# Nanobody substitutions against an archaeal DUF309 protein

The target was a DUF309 domain-containing protein from Archaea.

Target sequence: MAPLGMSDDELWRAALRHHNACDYHEAHELFEDLWLELGNRADKDIVQALAQADALAVHLETGNLRAAQRLMRQLPQLAAALPDAWRGAELRPLREWVGTVGATIPPQGDVPPAERRPPPSIGERSG

Starting nanobody, numbered sequentially: QVQLQESGGGLVQPGGSLRLSCTASESIFEFKSVGWYRQISGKERELVARISRLMDSADYSDSVKGRFTITRDNTKNTVYLQMNSLKRGDTAVYYCNARIFRGGRNQEIWGQGTQVTVSS

Modelled complex:
Amino acid sequence: MAPLGMSDDELWRAALRHHNACDYHEAHELFEDLWLELGNRADKDIVQALAQADALAVHLETGNLRAAQRLMRQLPQLAAALPDAWRGAELRPLREWVGTVGATIPPQGDVPPAERRPPPSIGERSG
Amino acid sequence: QVQLQESGGGLVQPGGSLRLSCTASESIFEFKSVGWYRQISGKERELVARISRLMDSADYSDSVKGRFTITRDNTKNTVYLQMNSLKRGDTAVYYCNARIFRGGRNQEIWGQGTQVTVSS
Repeated sequence: MAPLGMSDDELWRAALRHHNACDYHEAHELFEDLWLELGNRADKDIVQALAQADALAVHLETGNLRAAQRLMRQLPQLAAALPDAWRGAELRPLREWVGTVGATIPPQGDVPPAERRPPPSIGERSG
Repeated sequence: QVQLQESGGGLVQPGGSLRLSCTASESIFEFKSVGWYRQISGKERELVARISRLMDSADYSDSVKGRFTITRDNTKNTVYLQMNSLKRGDTAVYYCNARIFRGGRNQEIWGQGTQVTVSS
């Protein structure tokens, strides 16, 4: 029997679990899957910011400066537009992390980042 | 149905260059990844190079790093593989591959392949 497809909610929850487990590559893949399924531009922009924040985490871990620099052409604007909360999750710490880490990545050139910093966990919104 | 069409294969001498093209029947902007695999006679297909969309990165096998370059042109729905400093060991059928996510499932799409032969 062919496996059933994952719903948007299942993708969202799985992506959060992997992100919070520091499995940034897998979290990125699941956020990208969700991004592909969503039809609403505003929702897609939110999920793109999340997917690319995790991609940035991967590139910083692996030392891929060129990929990190390419992400920084679009990611800061996407992250700045993140709401404080979405789908029951608090997003402000991630927005702040992108802003802080982005300041350490030169927009061009071969100088490696001064330090690697992992993104914060994405917690549930209270009440 | 997404279809992939390769072109640009052929016969080339060692040290030479070729550029492969892969054109998709729909926009490649939303593909998870698109790239190239090759099958050397008697062996299984192996990754050569792949562009991942939101990761904004390119992955290369160790055997081609520094010699091959993958690029994309979203306006033509085409992915290119520039192959420089070709070696006899690069002789293979080269296949375009795309990964997409639709209906909650991952899917892989393959082209029919284009032969690259490196021989003097």

All structures and binding outcomes here were computational predictions, not experimental measurements.

## The CDR3 loop

The first candidate carried N106T in the binder's CDR3, where the asparagine only grazed the target's D33. It was disfavored by the calculation relative to the parent sequence, meaning the best design so far. The model could not place the variant reliably, and so faint an original contact did not explain the result.

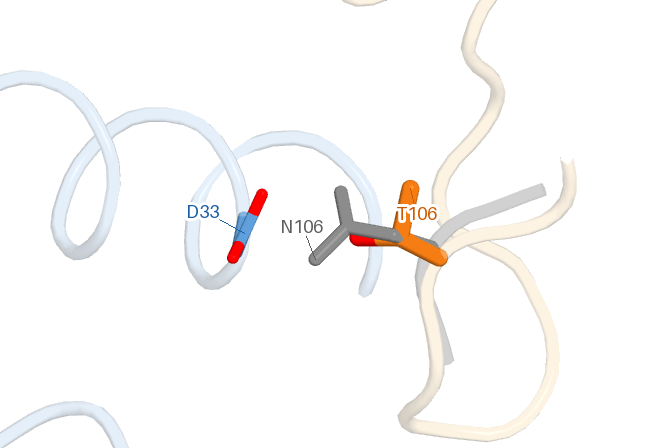
N106T beside the target's D33, with the old side chain in gray, the new one in orange and the target in blue. Dashes in these pictures mark polar contacts in a single prediction; some don't hold up in repeat predictions, and the text doesn't count them.

G104Q replaced a CDR3 glycine whose backbone was hydrogen-bonded to the backbone of the target's M6. The calculation strongly disfavored it and gave no dependable structure. Such a bond requires two main chains to approach closely, which glycine, being small and unusually flexible, probably made easier.

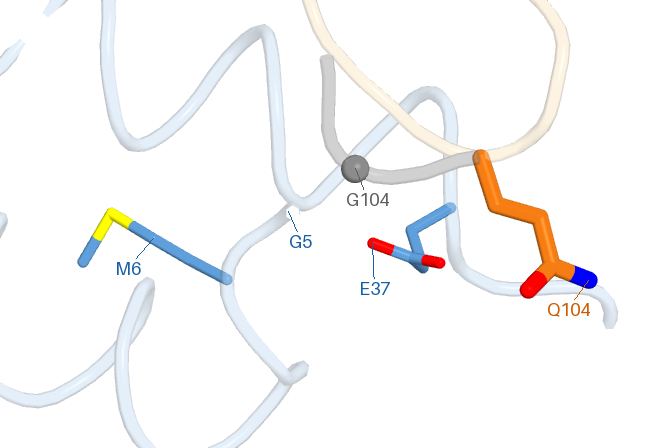
G104Q with the target's G5, M6 and E37.

## CDR2 and its neighboring loops

L54W+G104A changed that glycine together with a CDR2 leucine. The binder's L54 lay against the target's E32, W35 and Q48 and made backbone hydrogen bonds to its E32 and Q52. This pair was heavily disfavored, and its binding mode was uncertain. Tryptophan may have been too bulky, or even alanine's methyl group too much at position 104, but the effects could not be separated.

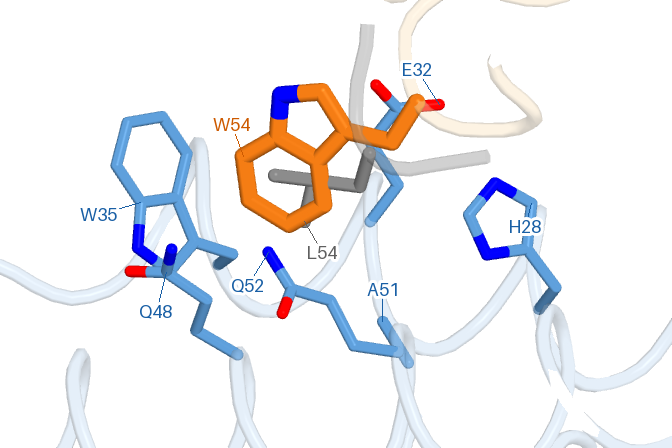
L54W among the target's H28, E32, W35, Q48, A51 and Q52.

M55H+S57Q lay wholly within CDR2. The binder's M55 nestled against the target's H25, H28, A55 and H59, with a backbone hydrogen bond to H59, while S57 skimmed the target's H59, N64, A67 and R70. The candidate was disfavored by a wide margin, with no trustworthy new contacts. A rigid, polar histidine may have fitted poorly where flexible methionine had been, although the longer side chain at position 57 could also have contributed.

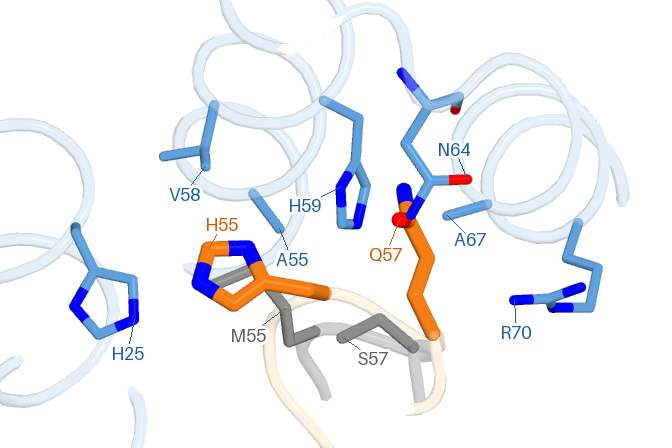
M55H+S57Q laid onto the parent's pose, with the target's H25, A55, V58, H59, N64, A67 and R70.

F29I+R102K altered a CDR1 phenylalanine with no lasting target contact and a CDR3 arginine that just reached the target's E37. The calculation disfavored it and did not settle on a complex. The contacts offered little explanation, though residues that scarcely meet the target can still help shape a loop.

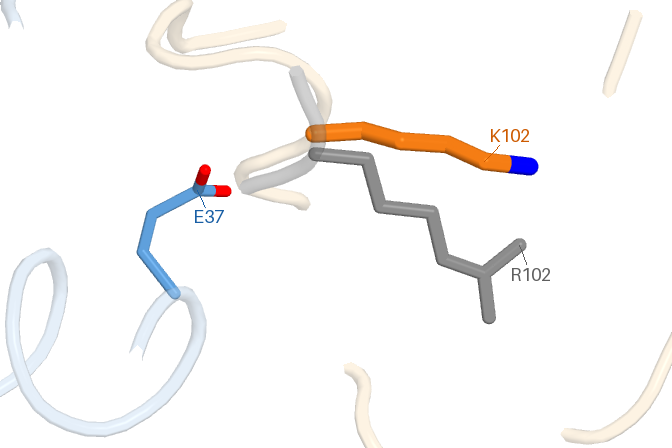
R102K next to the target's E37.

In R53H+F101Q, the binder's R53 had only brushed the target's E32, whereas F101 in CDR3 had rested on the target's L11, D33 and E37. The combination was strongly disfavored and could not be positioned with confidence. An aromatic ring can cover the carbon atoms of acidic side chains as well as a leucine, so glutamine may have given up useful packing. The share due to R53H remained unknown.

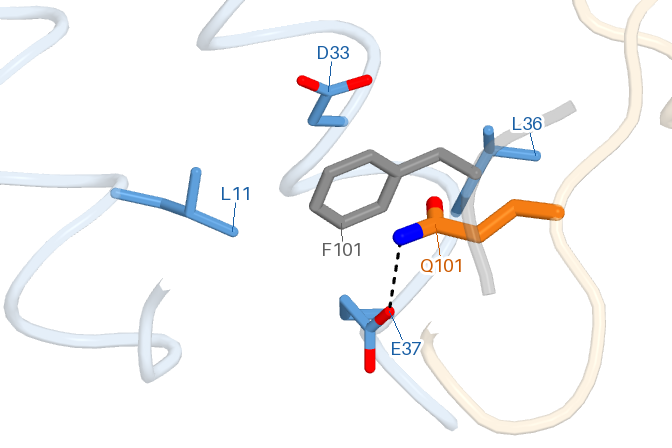
F101Q with the target's L11, D33, L36 and E37.

G104R put arginine in place of the glycine that paired with the backbone of the target's M6. It was sharply disfavored, leaving no reliable geometry to inspect. Neutral glutamine and charged arginine had now fared alike, which suggested that the difficulty lay in space or backbone shape more than in charge.

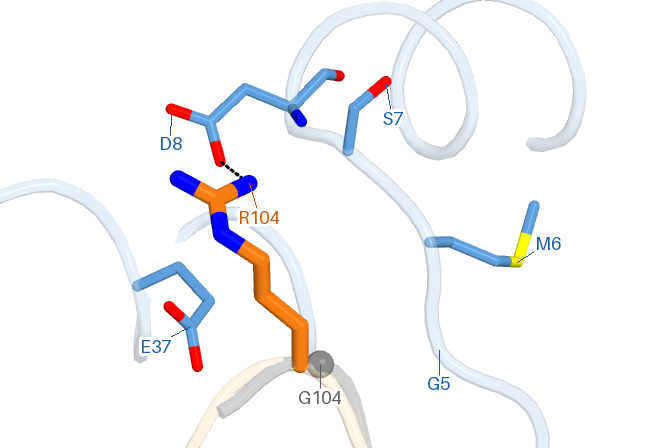
G104R with the target's G5, M6, S7, D8 and E37.

L54N+F101R exchanged the leucine lying on the target's E32, W35 and Q48 and the phenylalanine lying on its L11, D33 and E37. The calculation heavily disfavored this candidate and produced no convincing arrangement. Arginine might have seemed a natural partner for the acidic residues, but both substitutions traded a hydrophobic side chain for a polar one, and either could have cost packing.

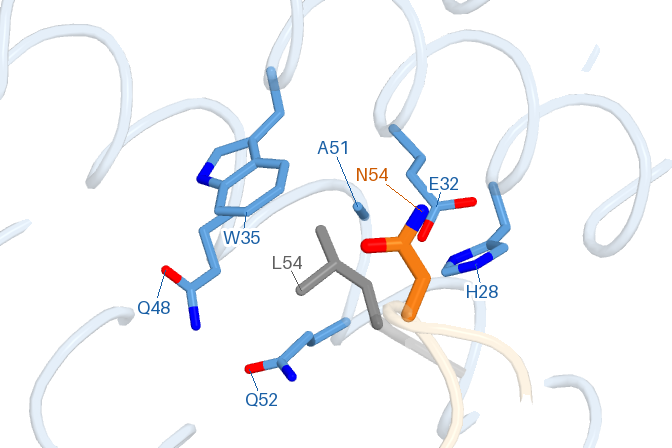
L54N laid onto the parent's pose, with the target's H28, E32, W35, Q48, A51 and Q52.

L54M+N106T combined methionine in place of the leucine beside the target's W35 with the earlier change to the asparagine near its D33. The calculation favored the pair, and it became the parent sequence.

The binder's M54 still lay against the target's E32, W35 and Q48, and its packing now extended to H28, A51 and Q52. The backbone hydrogen bond to Q52 remained, while that to E32 disappeared. The binder's T106 formed a hydrogen bond with the target's D33. Elsewhere in CDR3, F101 lost touch with the target's L11, and G103 lost its backbone hydrogen bond to the target's E37.

Since N106T alone had been disfavored, L54M appeared to make the difference, perhaps because an unbranched, flexible side chain followed this surface better. Whether threonine helped once methionine was present was not tested.

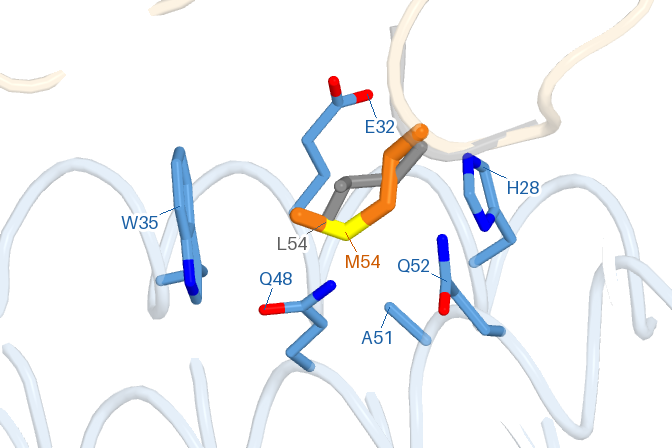
L54M among the target's H28, E32, W35, Q48, A51 and Q52.

A58T changed a CDR2 alanine in marginal contact with the target's N64 and R70. It was favored by the calculation and joined L54M and N106T in the parent sequence. Threonine met the same residues just as lightly, so its own contacts did not explain the gain. A salt bridge appeared between the binder's K32 and the target's E32, possibly reflecting a small shift in how the nanobody sat.

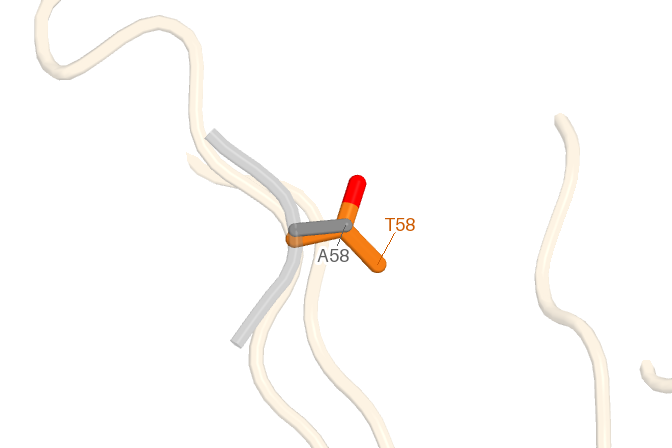
A58T, with no target residue close enough to be drawn.

## The target's histidine-rich patch

M55F replaced the methionine that, in the current parent, sat against the target's H28, A55, V58 and H59 and made a backbone hydrogen bond to H59. The calculation disfavored it. Phenylalanine nevertheless kept all those interactions and also reached the target's H25. Touching more of the target need not mean a better fit, and the rigid ring may have adapted less well than methionine.

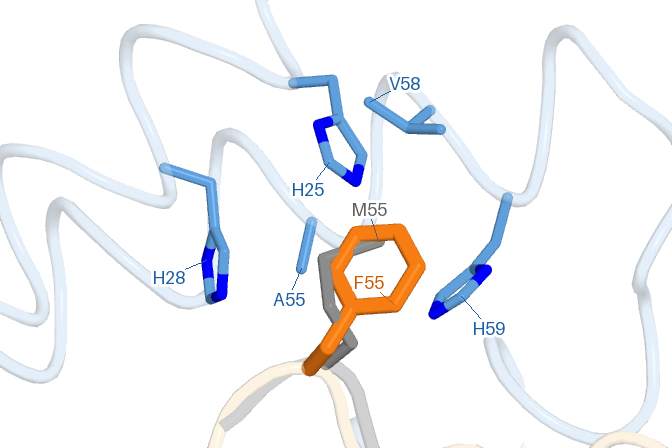
M55F with the target's H25, H28, A55, V58 and H59.

R53N+M55F paired the same phenylalanine with a change to the binder's R53, which by now leaned on the target's W35. This candidate was strongly disfavored, and its placement was unresolved. The setback exceeded that of M55F alone, pointing to an added cost from R53N. Arginine can lie along a tryptophan ring, and asparagine was probably too short to do so.

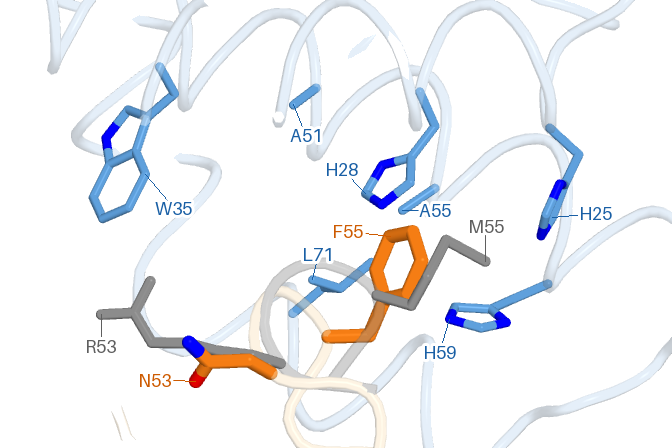
R53N+M55F laid onto the parent's pose, with the target's H25, H28, W35, A51, A55, H59 and L71.

M55S put serine where methionine met the target's H28, A55, V58 and H59. It was disfavored by a large margin, and no credible complex emerged. A small polar side chain probably left the patch uncovered, which appeared more costly than filling it with phenylalanine.

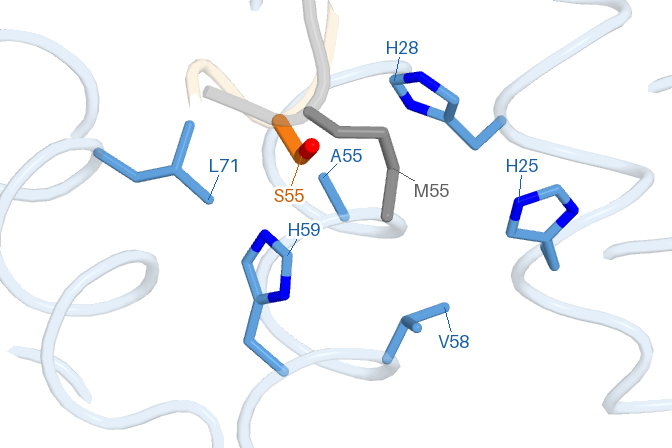
M55S laid onto the parent's pose, with the target's H25, H28, A55, V58, H59 and L71.

E30F+M55T replaced that methionine along with a CDR1 glutamate that grazed the target's L36. The calculation heavily disfavored the pair and could not dock it dependably. Short, branched threonine plausibly lacked reach, as serine had, but E30F was never tried alone and may have shared the blame.

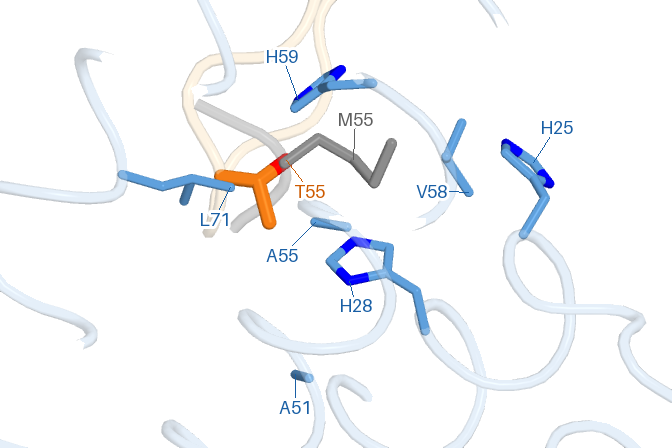
M55T with the target's H25, H28, A51, A55, V58, H59 and L71.

## The surface around the target's R70

S57R+R105S changed the CDR2 serine that skirted the target's H59, N64, A67 and R70, and the CDR3 arginine that rested on its P3. The candidate was strongly disfavored, with no clear binding mode. A new positive charge near the target's R70 could have been repelled, and the packing on P3 could have been lost.

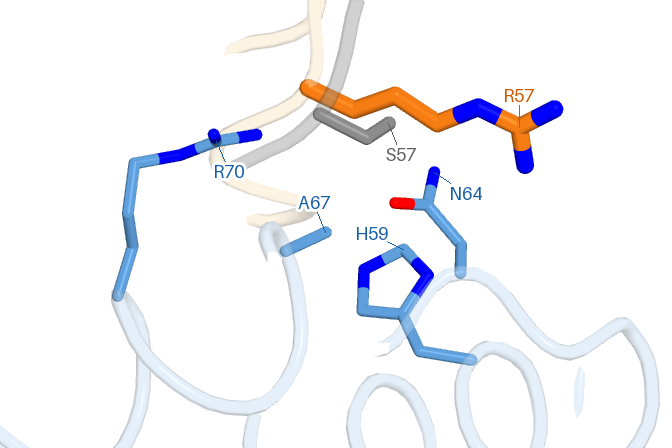
S57R with the target's H59, N64, A67 and R70.

S57N+F101E altered the same lightly engaged serine and the binder's F101, which now covered the target's D33, L36 and E37. The calculation disfavored it by a wide margin and left its contacts uncertain. Glutamate would probably have brought negative charge to an acidic surface while removing the ring, although an effect of S57N could not be excluded.

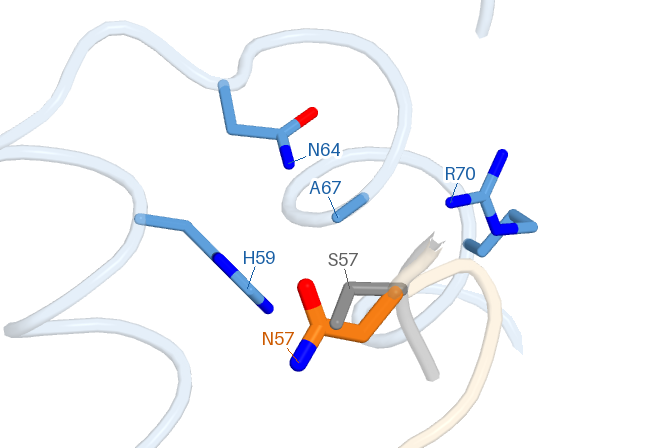
S57N laid onto the parent's pose, with the target's H59, N64, A67 and R70.

E30D+D56E shortened one acidic side chain and lengthened another. The binder's E30 had brushed the target's L36, while D56 had lain against the target's R70 and L71, with both a salt bridge and a backbone hydrogen bond to R70. This candidate was favored by the calculation, and both substitutions were kept.

The binder's D30 still only brushed L36. Its E56 retained the backbone bond and the contact with L71, but no longer packed against R70 or formed a salt bridge with it. The bridge from the binder's K32 to the target's E32 also vanished. These losses did not explain the improvement, and neither substitution could be credited alone.

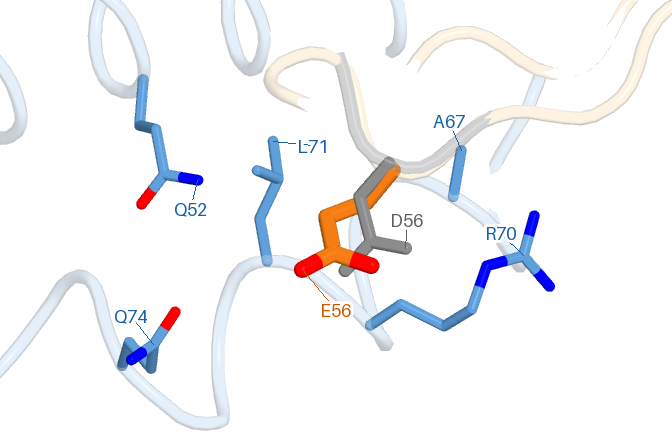
D56E with the target's Q52, A67, R70, L71 and Q74.

## The interface as a whole

The best design carried E30D+L54M+D56E+A58T+N106T. The calculation strongly favored it over the starting nanobody and predicted its interface with confidence.

Final sequence: QVQLQESGGGLVQPGGSLRLSCTASESIFDFKSVGWYRQISGKERELVARISRMMESTDYSDSVKGRFTITRDNTKNTVYLQMNSLKRGDTAVYYCNARIFRGGRTQEIWGQGTQVTVSS

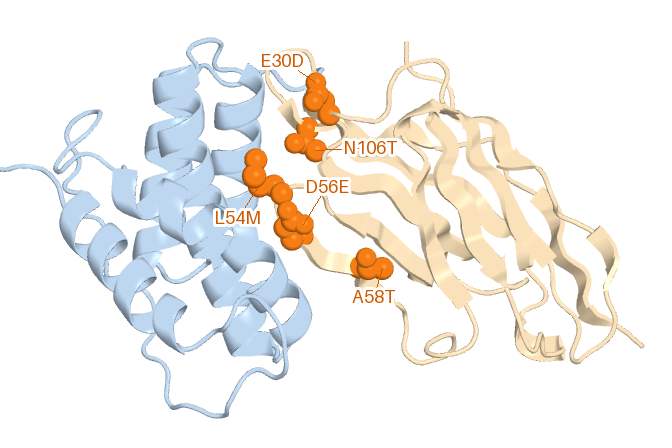
The whole final complex, with the target in pale blue, the binder in pale orange and the side chains that differ from the start as orange spheres.

In CDR2, the predictions favored flexible, hydrophobic methionines at binder positions 54 and 55, the first beside the target's W35 and Q52 and the second against its H28, A55, V58 and H59. They were flanked by an arginine at position 53, lying on the target's W35, and an acidic residue at position 56, beside its R70 and L71. Glutamate there was favored together with aspartate at position 30, and threonine was preferred to alanine at position 58, for reasons the contacts left unclear.

The target's acidic residues were met by salt bridges from the binder's K32 to E29 and D33 and from its R99 to E29, though neither binder position was varied. The preferred CDR3 kept aromatic F101 over the target's D33, L36 and E37, glycine at position 104 against the backbone of its M6, and R105 on its P3. The binder's T106 added a hydrogen bond to the target's D33, but was favored only alongside L54M.

The clearest things to avoid, according to the predictions, were long side chains at binder position 104 and serine or, less severely, phenylalanine at position 55. Polar or charged replacements for F101, tryptophan or asparagine at position 54, larger residues at position 57 and the loss of R53 also looked unpromising, although that evidence came only from combined substitutions.